The target is the inhibitor of sigma-G, Gin, from Bacillales: MTSIIDRMISINNYKNKVKWCVICDQGWVEILKEAKSNKLILCCSECESTWEHPNYVHNAEKASSTDELLVEPDDDEIKHWEKYIIER

The starting binder is a nanobody, numbered sequentially along its chain: QVQLVETGGGLVQAGGSLRLSCAASGNIFSNLSLGWYRQAPGKQRELVAAISRTGITLYADSVQGRFTISRDNAKNAVYLQMNSLTPEDTAVYFCNAELLVYRLGGYILDYWGQGTQVTVSS

Co-folded model of the target and the binder:
Amino acid sequence: MTSIIDRMISINNYKNKVKWCVICDQGWVEILKEAKSNKLILCCSECESTWEHPNYVHNAEKASSTDELLVEPDDDEIKHWEKYIIER
Amino acid sequence: QVQLVETGGGLVQAGGSLRLSCAASGNIFSNLSLGWYRQAPGKQRELVAAISRTGITLYADSVQGRFTISRDNAKNAVYLQMNSLTPEDTAVYFCNAELLVYRLGGYILDYWGQGTQVTVSS
């Protein structure tokens, strides 16, 4: 049974990319949201290192981790961080 | 964890209408894509209608124009308005929710209700 997400729209590759990851050098740090708390978080697409704010994503010493479910935020939820997004 | 509970099923005469409701638990409802599936005895479960996080809808050809899916994020609910019912619509109707998770390269979690019977008599 094909999923609703797969049937309705291609899961777009739109990702709110902020910086190439300084930890793993393999992926993009993206703006995501913790599903339970609705808190915004920065997370590398490959190594899943996290940061609390876009200002810190260049700093490996401020990187952390999480085991929370991460989901795509709405455009309204990230409006105050739009200036950090690299259009690709 | 999301739990889904369907209500609104029952017996209705052909040409009639029913409105199904599905209540979802938890605080992640706005992140879900939602759908209604149905399964008649001896048949495979089939998608009837779906609605994305942003309100984009999809309908099976057999129900297009007769059924309307909607969501109310404030009430954590998804609905299926079923009009012009025929005996061929008789089935157990299931609420389904999907969550796209951005972990481990991306995956989909799905959740199912227990189903509600809809019976359309001629």

All structures and binding outcomes here come from computation, not measurement.

## Round 1: Position 102

The predicted grip of the Tyr102Ile variant on the target tightens. In the binder's CDR3, Tyr102 packs against target Leu32, Leu70, Val71 and Glu72 and hydrogen-bonds to Glu72. Isoleucine gives up that bond and the Leu70 packing but keeps a backbone-to-backbone hydrogen bond with Leu70. In CDR1, binder Ile28 and Asn31 gain contacts with target Lys36 and Ala35, respectively. A smaller aliphatic side chain may suit this largely hydrophobic patch better. This variant becomes the current lead.

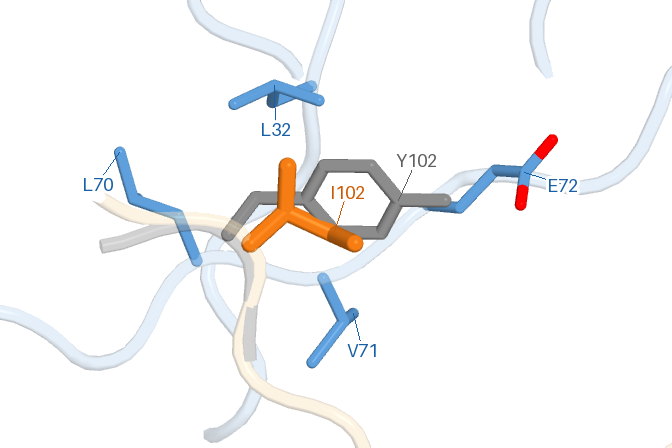
Tyr102Ile beside target Leu32, Leu70, Val71 and Glu72, with the old side chain gray, the new one orange and target residues blue. Only one of the repeated predictions is pictured each time, with dashes for its possible hydrogen bonds; the description keeps to bonds found in a majority of the models.

## Round 2: Positions 31 and 34

Following Asn31Tyr/Leu34Phe, the complex shows severely impaired predicted binding. In the current lead's CDR1, Asn31 hydrogen-bonds to target Lys33, Asn38 and the Ala35 backbone, while Leu34 only grazes target Ile4. The variant has no reliable modelled placement. Losing the amide's bonds is a plausible cause, though the two changes cannot be separated.

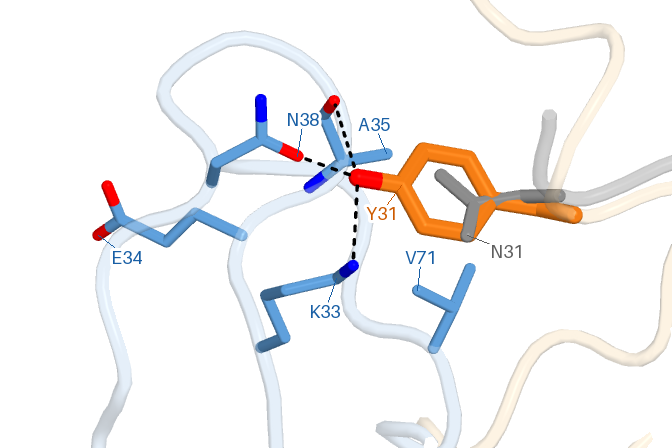
Asn31Tyr near target Lys33, Ala35 and Asn38.

## Round 3: Positions 28 and 100

Ile28Met/Leu100Glu appears inconsequential for predicted binding. In CDR1, methionine lies against target Ala35 and Lys36 as isoleucine does. In CDR3, glutamate keeps leucine's contact with target Ile5, perhaps through the nonpolar part of its side chain. Both positions seem tolerant, and the current lead stays.

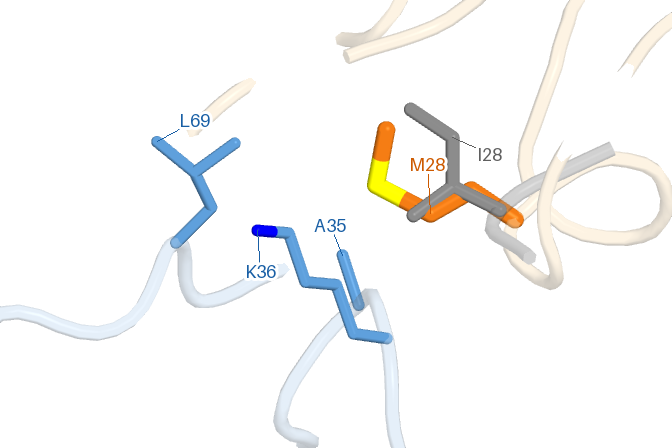
Ile28Met near target Ala35 and Lys36.

## Round 4: Position 33

With Ser33Pro, predicted affinity for the target worsens sharply. The binder's Ser33, in CDR1, just brushes target Ile4 and Ile5, and the proline variant cannot be placed with confidence. Such slight contacts do not explain the loss. Proline restricts the backbone and removes its amide hydrogen, which may distort the loop.

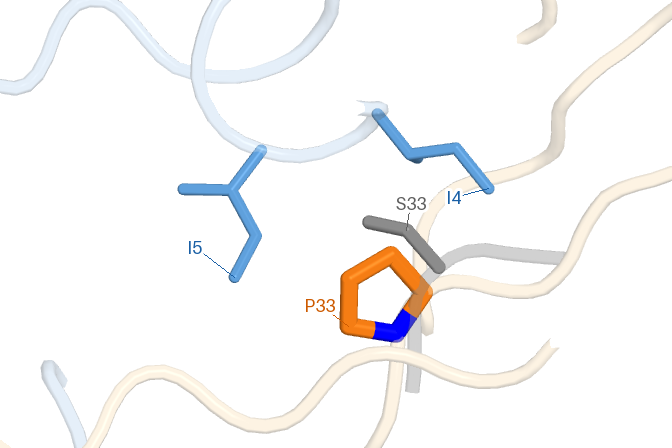
Ser33Pro beside target Ile4 and Ile5.

## Round 5: Position 99

Let's talk about Leu99Val. It badly hurts predicted binding. Leu99 in CDR3 rests on target Val71, and the variant's position on the target is uncertain. Valine is also hydrophobic, but it is shorter and branches next to the backbone, so it may fail to reach that partner.

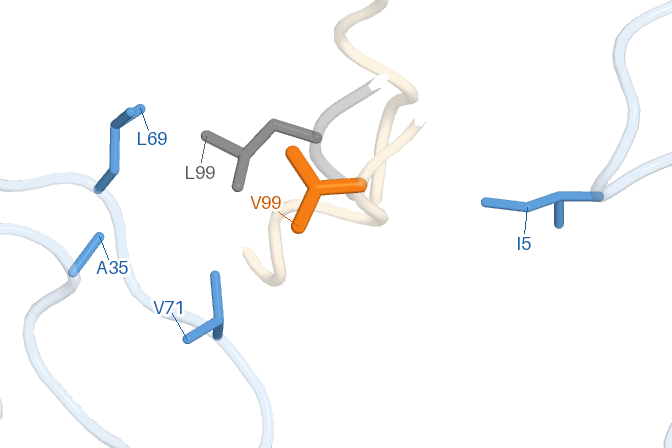
Leu99Val near target Ala35, Leu69 and Val71.

## Round 6: Positions 31 and 98

The Asn31Tyr/Glu98Val substitutions greatly reduce predicted affinity. Glu98 in CDR3 packs against target Ser3, Ile4 and Ile5 and hydrogen-bonds to the backbone of the last two, as suits a carboxylate near the start of a helix. Valine's side chain cannot make those bonds, and Asn31's amide is gone too. No dependable binding geometry emerges, and either change could be responsible.

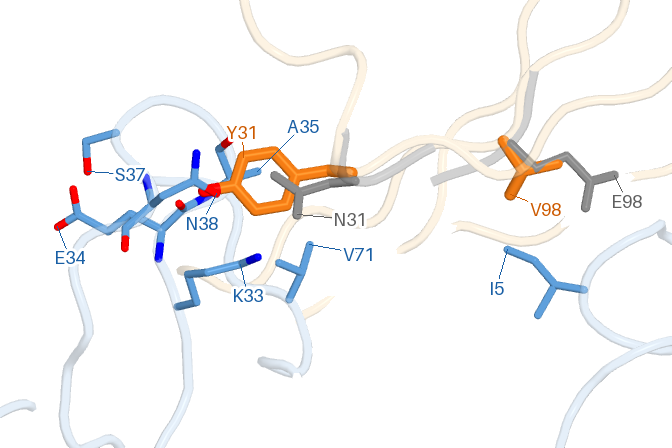
Asn31Tyr/Glu98Val laid onto the earlier design's pose, near target Ile5, Lys33, Ala35 and Asn38.

## Round 7: Positions 33 and 99

The modelled grip of the Ser33Ile/Leu99Trp variant loosens drastically, leaving its placement unresolved. Isoleucine adds branching beside target Ile4 and Ile5, while tryptophan replaces the leucine that meets target Val71. Together with Leu99Val, this suggests that position 99 needs a close fit, although Ser33Ile may contribute.

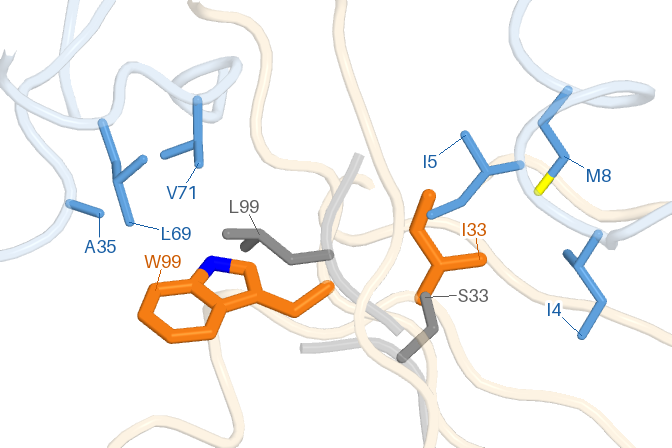
Ser33Ile/Leu99Trp near target Ile4, Ile5, Leu69 and Val71.

## Round 8: Position 100

Following Leu100Ile, the complex shows essentially unchanged predicted binding. Both isomers pack against target Ile5, as glutamate does in round 3, so this contact seems undemanding about shape. The change is not kept.

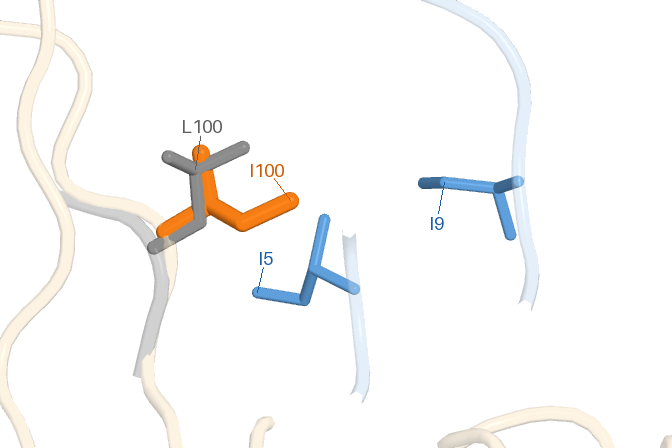
Leu100Ile near target Ile5 and Ile9.

## Round 9: Position 109

Leu109Gly appears detrimental to predicted binding. Leu109 in CDR3 leans on target Leu69, whereas glycine makes no lasting contact. The cost probably reflects lost hydrophobic packing, a more flexible loop, or both.

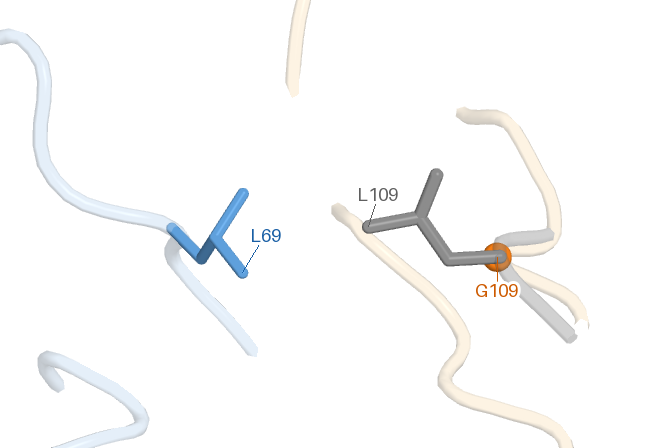
Leu109Gly beside target Leu69.

## Round 10: Positions 30 and 98

With Ser30Leu/Glu98Leu, computed affinity falls steeply, and the model offers no trustworthy arrangement of the pair. Ser30 in CDR1 only skims target Asn38, whereas Glu98 bonds to the backbone of target Ile4 and Ile5. Losing the carboxylate is the likelier cause, but it is not isolated.

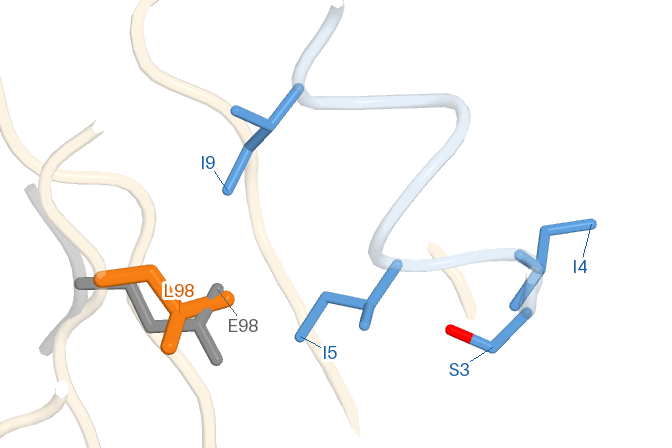
Glu98Leu near target Ser3, Ile4 and Ile5.

## Round 11: Position 96

Consider Asn96Trp. It hurts predicted binding. Asn96, at the base of CDR3, makes only glancing contact with target Ile4, and the variant cannot be positioned reliably. The contacts offer no explanation, though a large indole ring may lack room here.

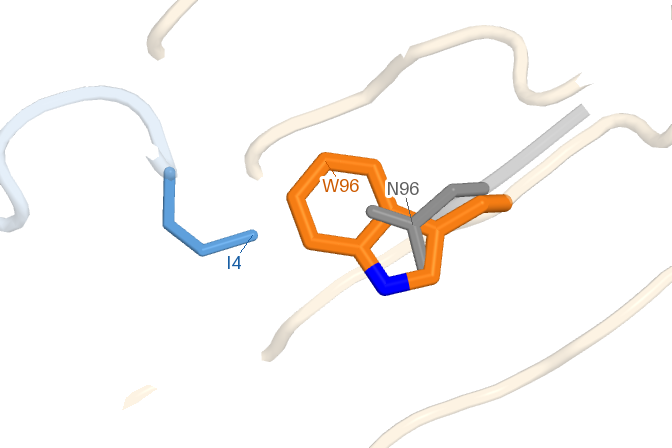
Asn96Trp beside target Ile4.

## Round 12: Positions 33 and 53

The Ser33Pro/Arg53Lys substitutions strongly reduce predicted affinity, again leaving the binding geometry uncertain. Arg53 in CDR2 forms a salt bridge with target Asp74, and lysine retains the positive charge. Since Ser33Pro alone causes a large predicted loss, this round says little about lysine.

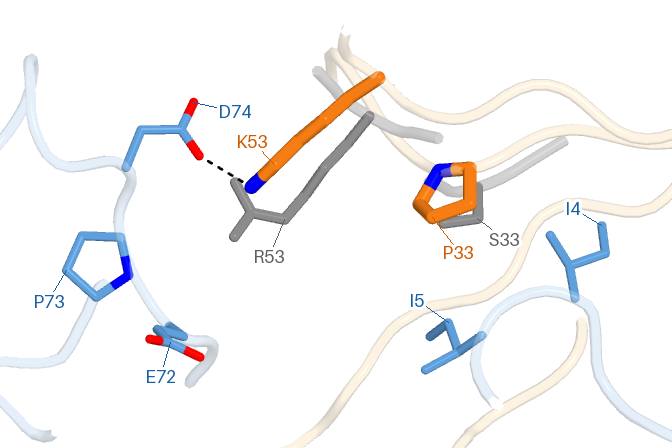
Ser33Pro/Arg53Lys near target Ile4, Ile5, Glu72 and Asp74.

## Round 13: Position 31

The predicted grip of the Asn31Leu variant loosens greatly, and no convincing complex is modelled. Leucine resembles asparagine in shape, but its side chain cannot hydrogen-bond to target Lys33, Ala35 or Asn38. This single change suggests that the polar network matters in its own right.

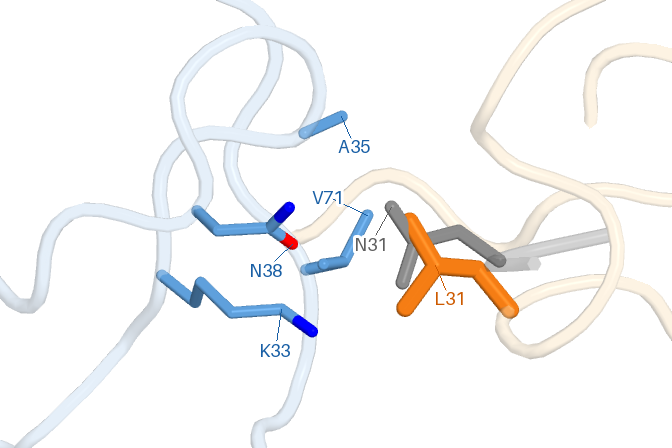
Asn31Leu among target Lys33, Ala35, Asn38 and Val71.

## Round 14: Positions 33 and 106

Following Ser33Tyr/Gly106Arg, the complex shows improved predicted binding. Tyr33 turns serine's faint touch into packing against target Ile5 and Ile9. In CDR3, where Gly106 has no stable contact, arginine lies along target Ile11, Asn12 and Asn13, hydrogen-bonds to the Asn12 backbone and forms a salt bridge with Glu30. Its long stem and charged tip suit this mixed surface.

Binder Leu47 and Leu100 also gain packing on target Ile4 and Ile11, respectively. These additions apparently outweigh two costs: binder Val101 and Leu109 leave target Leu69, and binder Arg53 approaches the like-charged target Lys33. Neither change can be credited alone, and both enter the current lead.

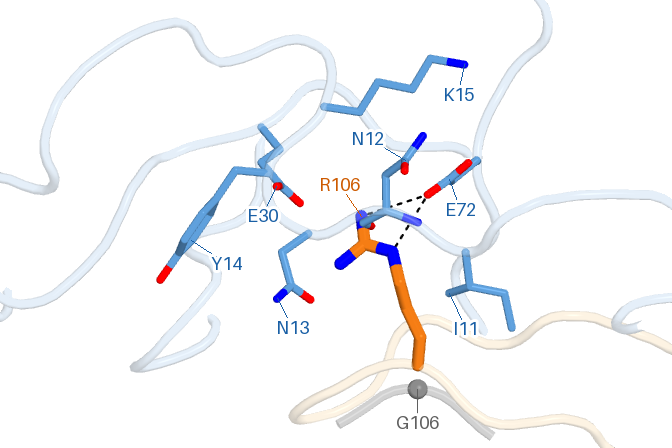
Gly106Arg near target Ile11, Asn12, Asn13, Glu30 and Glu72.

## Round 15: Position 31

Asn31Gln appears highly detrimental to predicted binding. Glutamine keeps the hydrogen bond to target Asn38 but loses those to Lys33 and the Ala35 backbone. Binder Tyr33 shifts from target Ile9 to Ile4 and Met8, and binder Leu100 meets target Glu72, without making up the loss. One extra methylene seems to misplace the amide, so length matters as well as polarity.

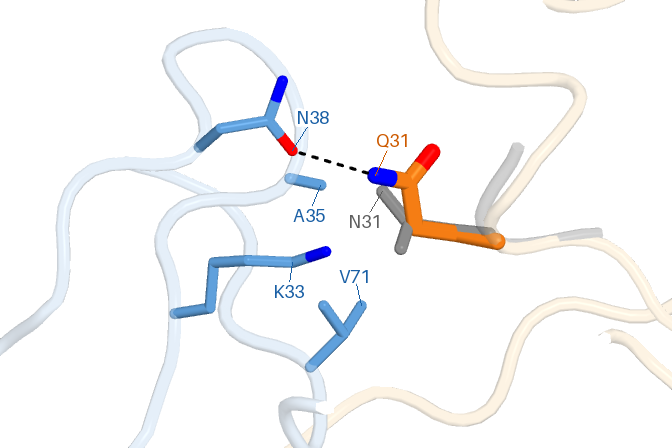
Asn31Gln among target Lys33, Ala35, Asn38 and Val71.

## Round 16: Position 102

With Ile102Val, predicted affinity improves substantially. Valine keeps the packing on target Leu32 and Val71 and the backbone bond to Leu70, shedding the Leu70 packing that isoleucine makes in the current lead. Binder Tyr33 trades target Ile9 for Ile4 and Met8. Binder Arg106 gains a bond to the target's Asn13 backbone but loses packing on Asn12, and binder Arg103 loses its bond to the target's Thr66 backbone.

These exchanges do not readily explain so large a gain. The progression from tyrosine to isoleucine to valine suggests that less bulk lets CDR3 settle better. This variant becomes the current lead.

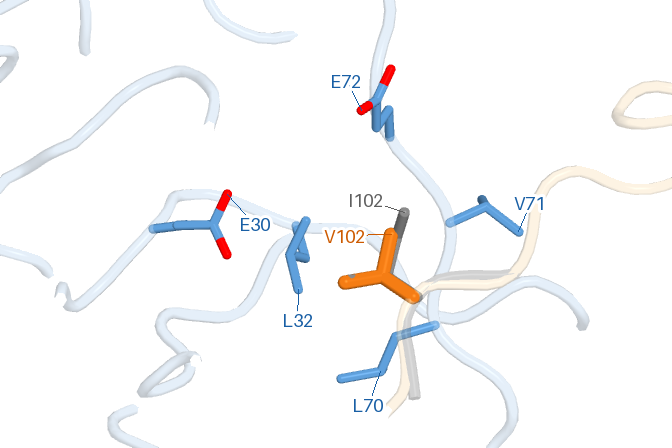
Ile102Val beside target Leu32, Leu70 and Val71.

## Round 17: Position 35

Take Gly35Tyr. It severely hurts predicted binding. Gly35 in CDR1 sits at the edge of contact with target Ile4, and tyrosine only brushes Ser3, Ile4 and Ile5. Meanwhile, binder Tyr37, Leu47 and Glu98 lose packing on target Ile4, Arg7 and Ser3, respectively. The ring probably wedges the target's N-terminal helix away, and new contacts from binder Arg103 and Leu109 do not compensate.

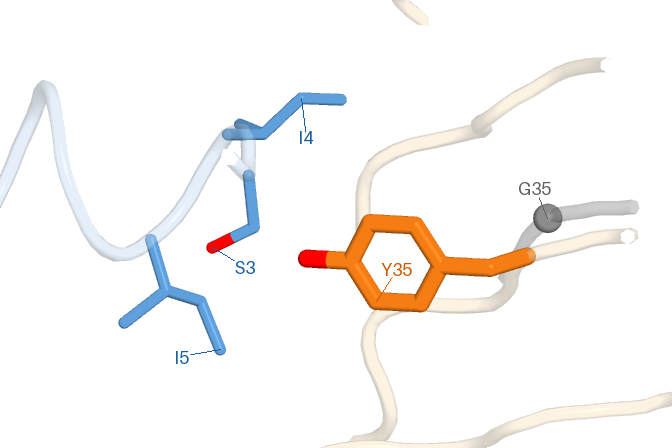
Gly35Tyr beside target Ser3, Ile4 and Ile5.

## Round 18: Positions 51 and 106

The Ile51Leu/Arg106Leu substitutions sharply reduce predicted affinity. Position 51 in CDR2 grazes target Met8 with either residue. In the current lead, Arg106 packs against target Ile11, Asn13 and Tyr14, bonds to the Asn12 and Asn13 backbones, and forms salt bridges with Glu30 and Glu72. Leucine retains only the Ile11 contact. Binder Tyr33 also slips from target Ile4 and Met8 back to Ile9, and binder Leu47 loses Ile4. Removing arginine is the likelier cause, although Ile51Leu is not tested alone.

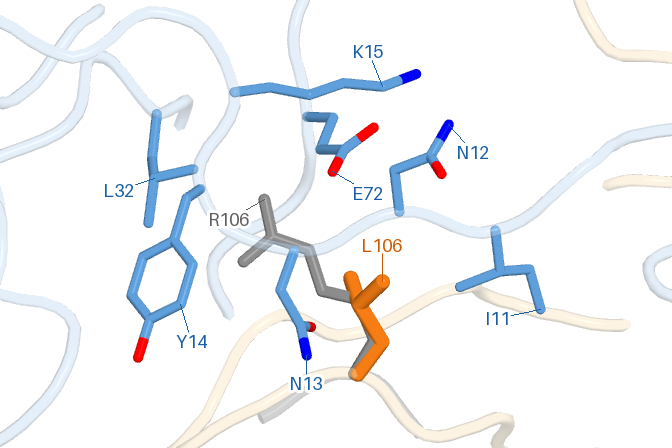
Arg106Leu near target Ile11, Asn12, Asn13, Tyr14 and Glu72.

## What this target wants

The best design is the round 16 variant, carrying Ser33Tyr/Tyr102Val/Gly106Arg. It has a confidently modelled interface and far better predicted binding than the start.

Final sequence: QVQLVETGGGLVQAGGSLRLSCAASGNIFSNLYLGWYRQAPGKQRELVAAISRTGITLYADSVQGRFTISRDNAKNAVYLQMNSLTPEDTAVYFCNAELLVVRLGRYILDYWGQGTQVTVSS

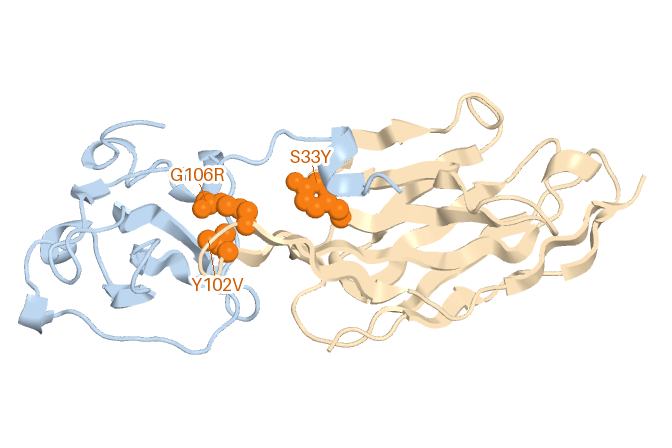
The final complex, with the target pale blue, the binder pale orange and side chains that differ from the start as orange spheres.

The predictions favor aromatic and hydrophobic cover for the target's N-terminal stretch. Binder Tyr33 packs against target Ile4, Ile5 and Met8, supported at Ile4 by binder Tyr37, Leu47 and Ala50, while binder Glu98 bonds to the helix backbone. On the other hydrophobic patch, they favor leucine at binder position 99 against target Val71, and a small valine at 102 against target Leu32 and Val71, with its backbone bond to Leu70 intact.

Among polar contacts, they favor asparagine at binder position 31 for target Lys33, Ala35 and Asn38, and a long, positive arginine at 106 for target Glu30 and Glu72. The evidence for Tyr33, Glu98 and Arg106 comes only from paired changes. Binder positions 28 and 100 appear more forgiving.

The predictions argue against proline at binder position 33, large rings at 35 or 96, shortening Leu99, glycine at 109, and replacing Asn31 even with glutamine. Hydrophobic replacements for Glu98 or Arg106 also look unfavorable, probably because packing cannot stand in for their hydrogen bonds and charge.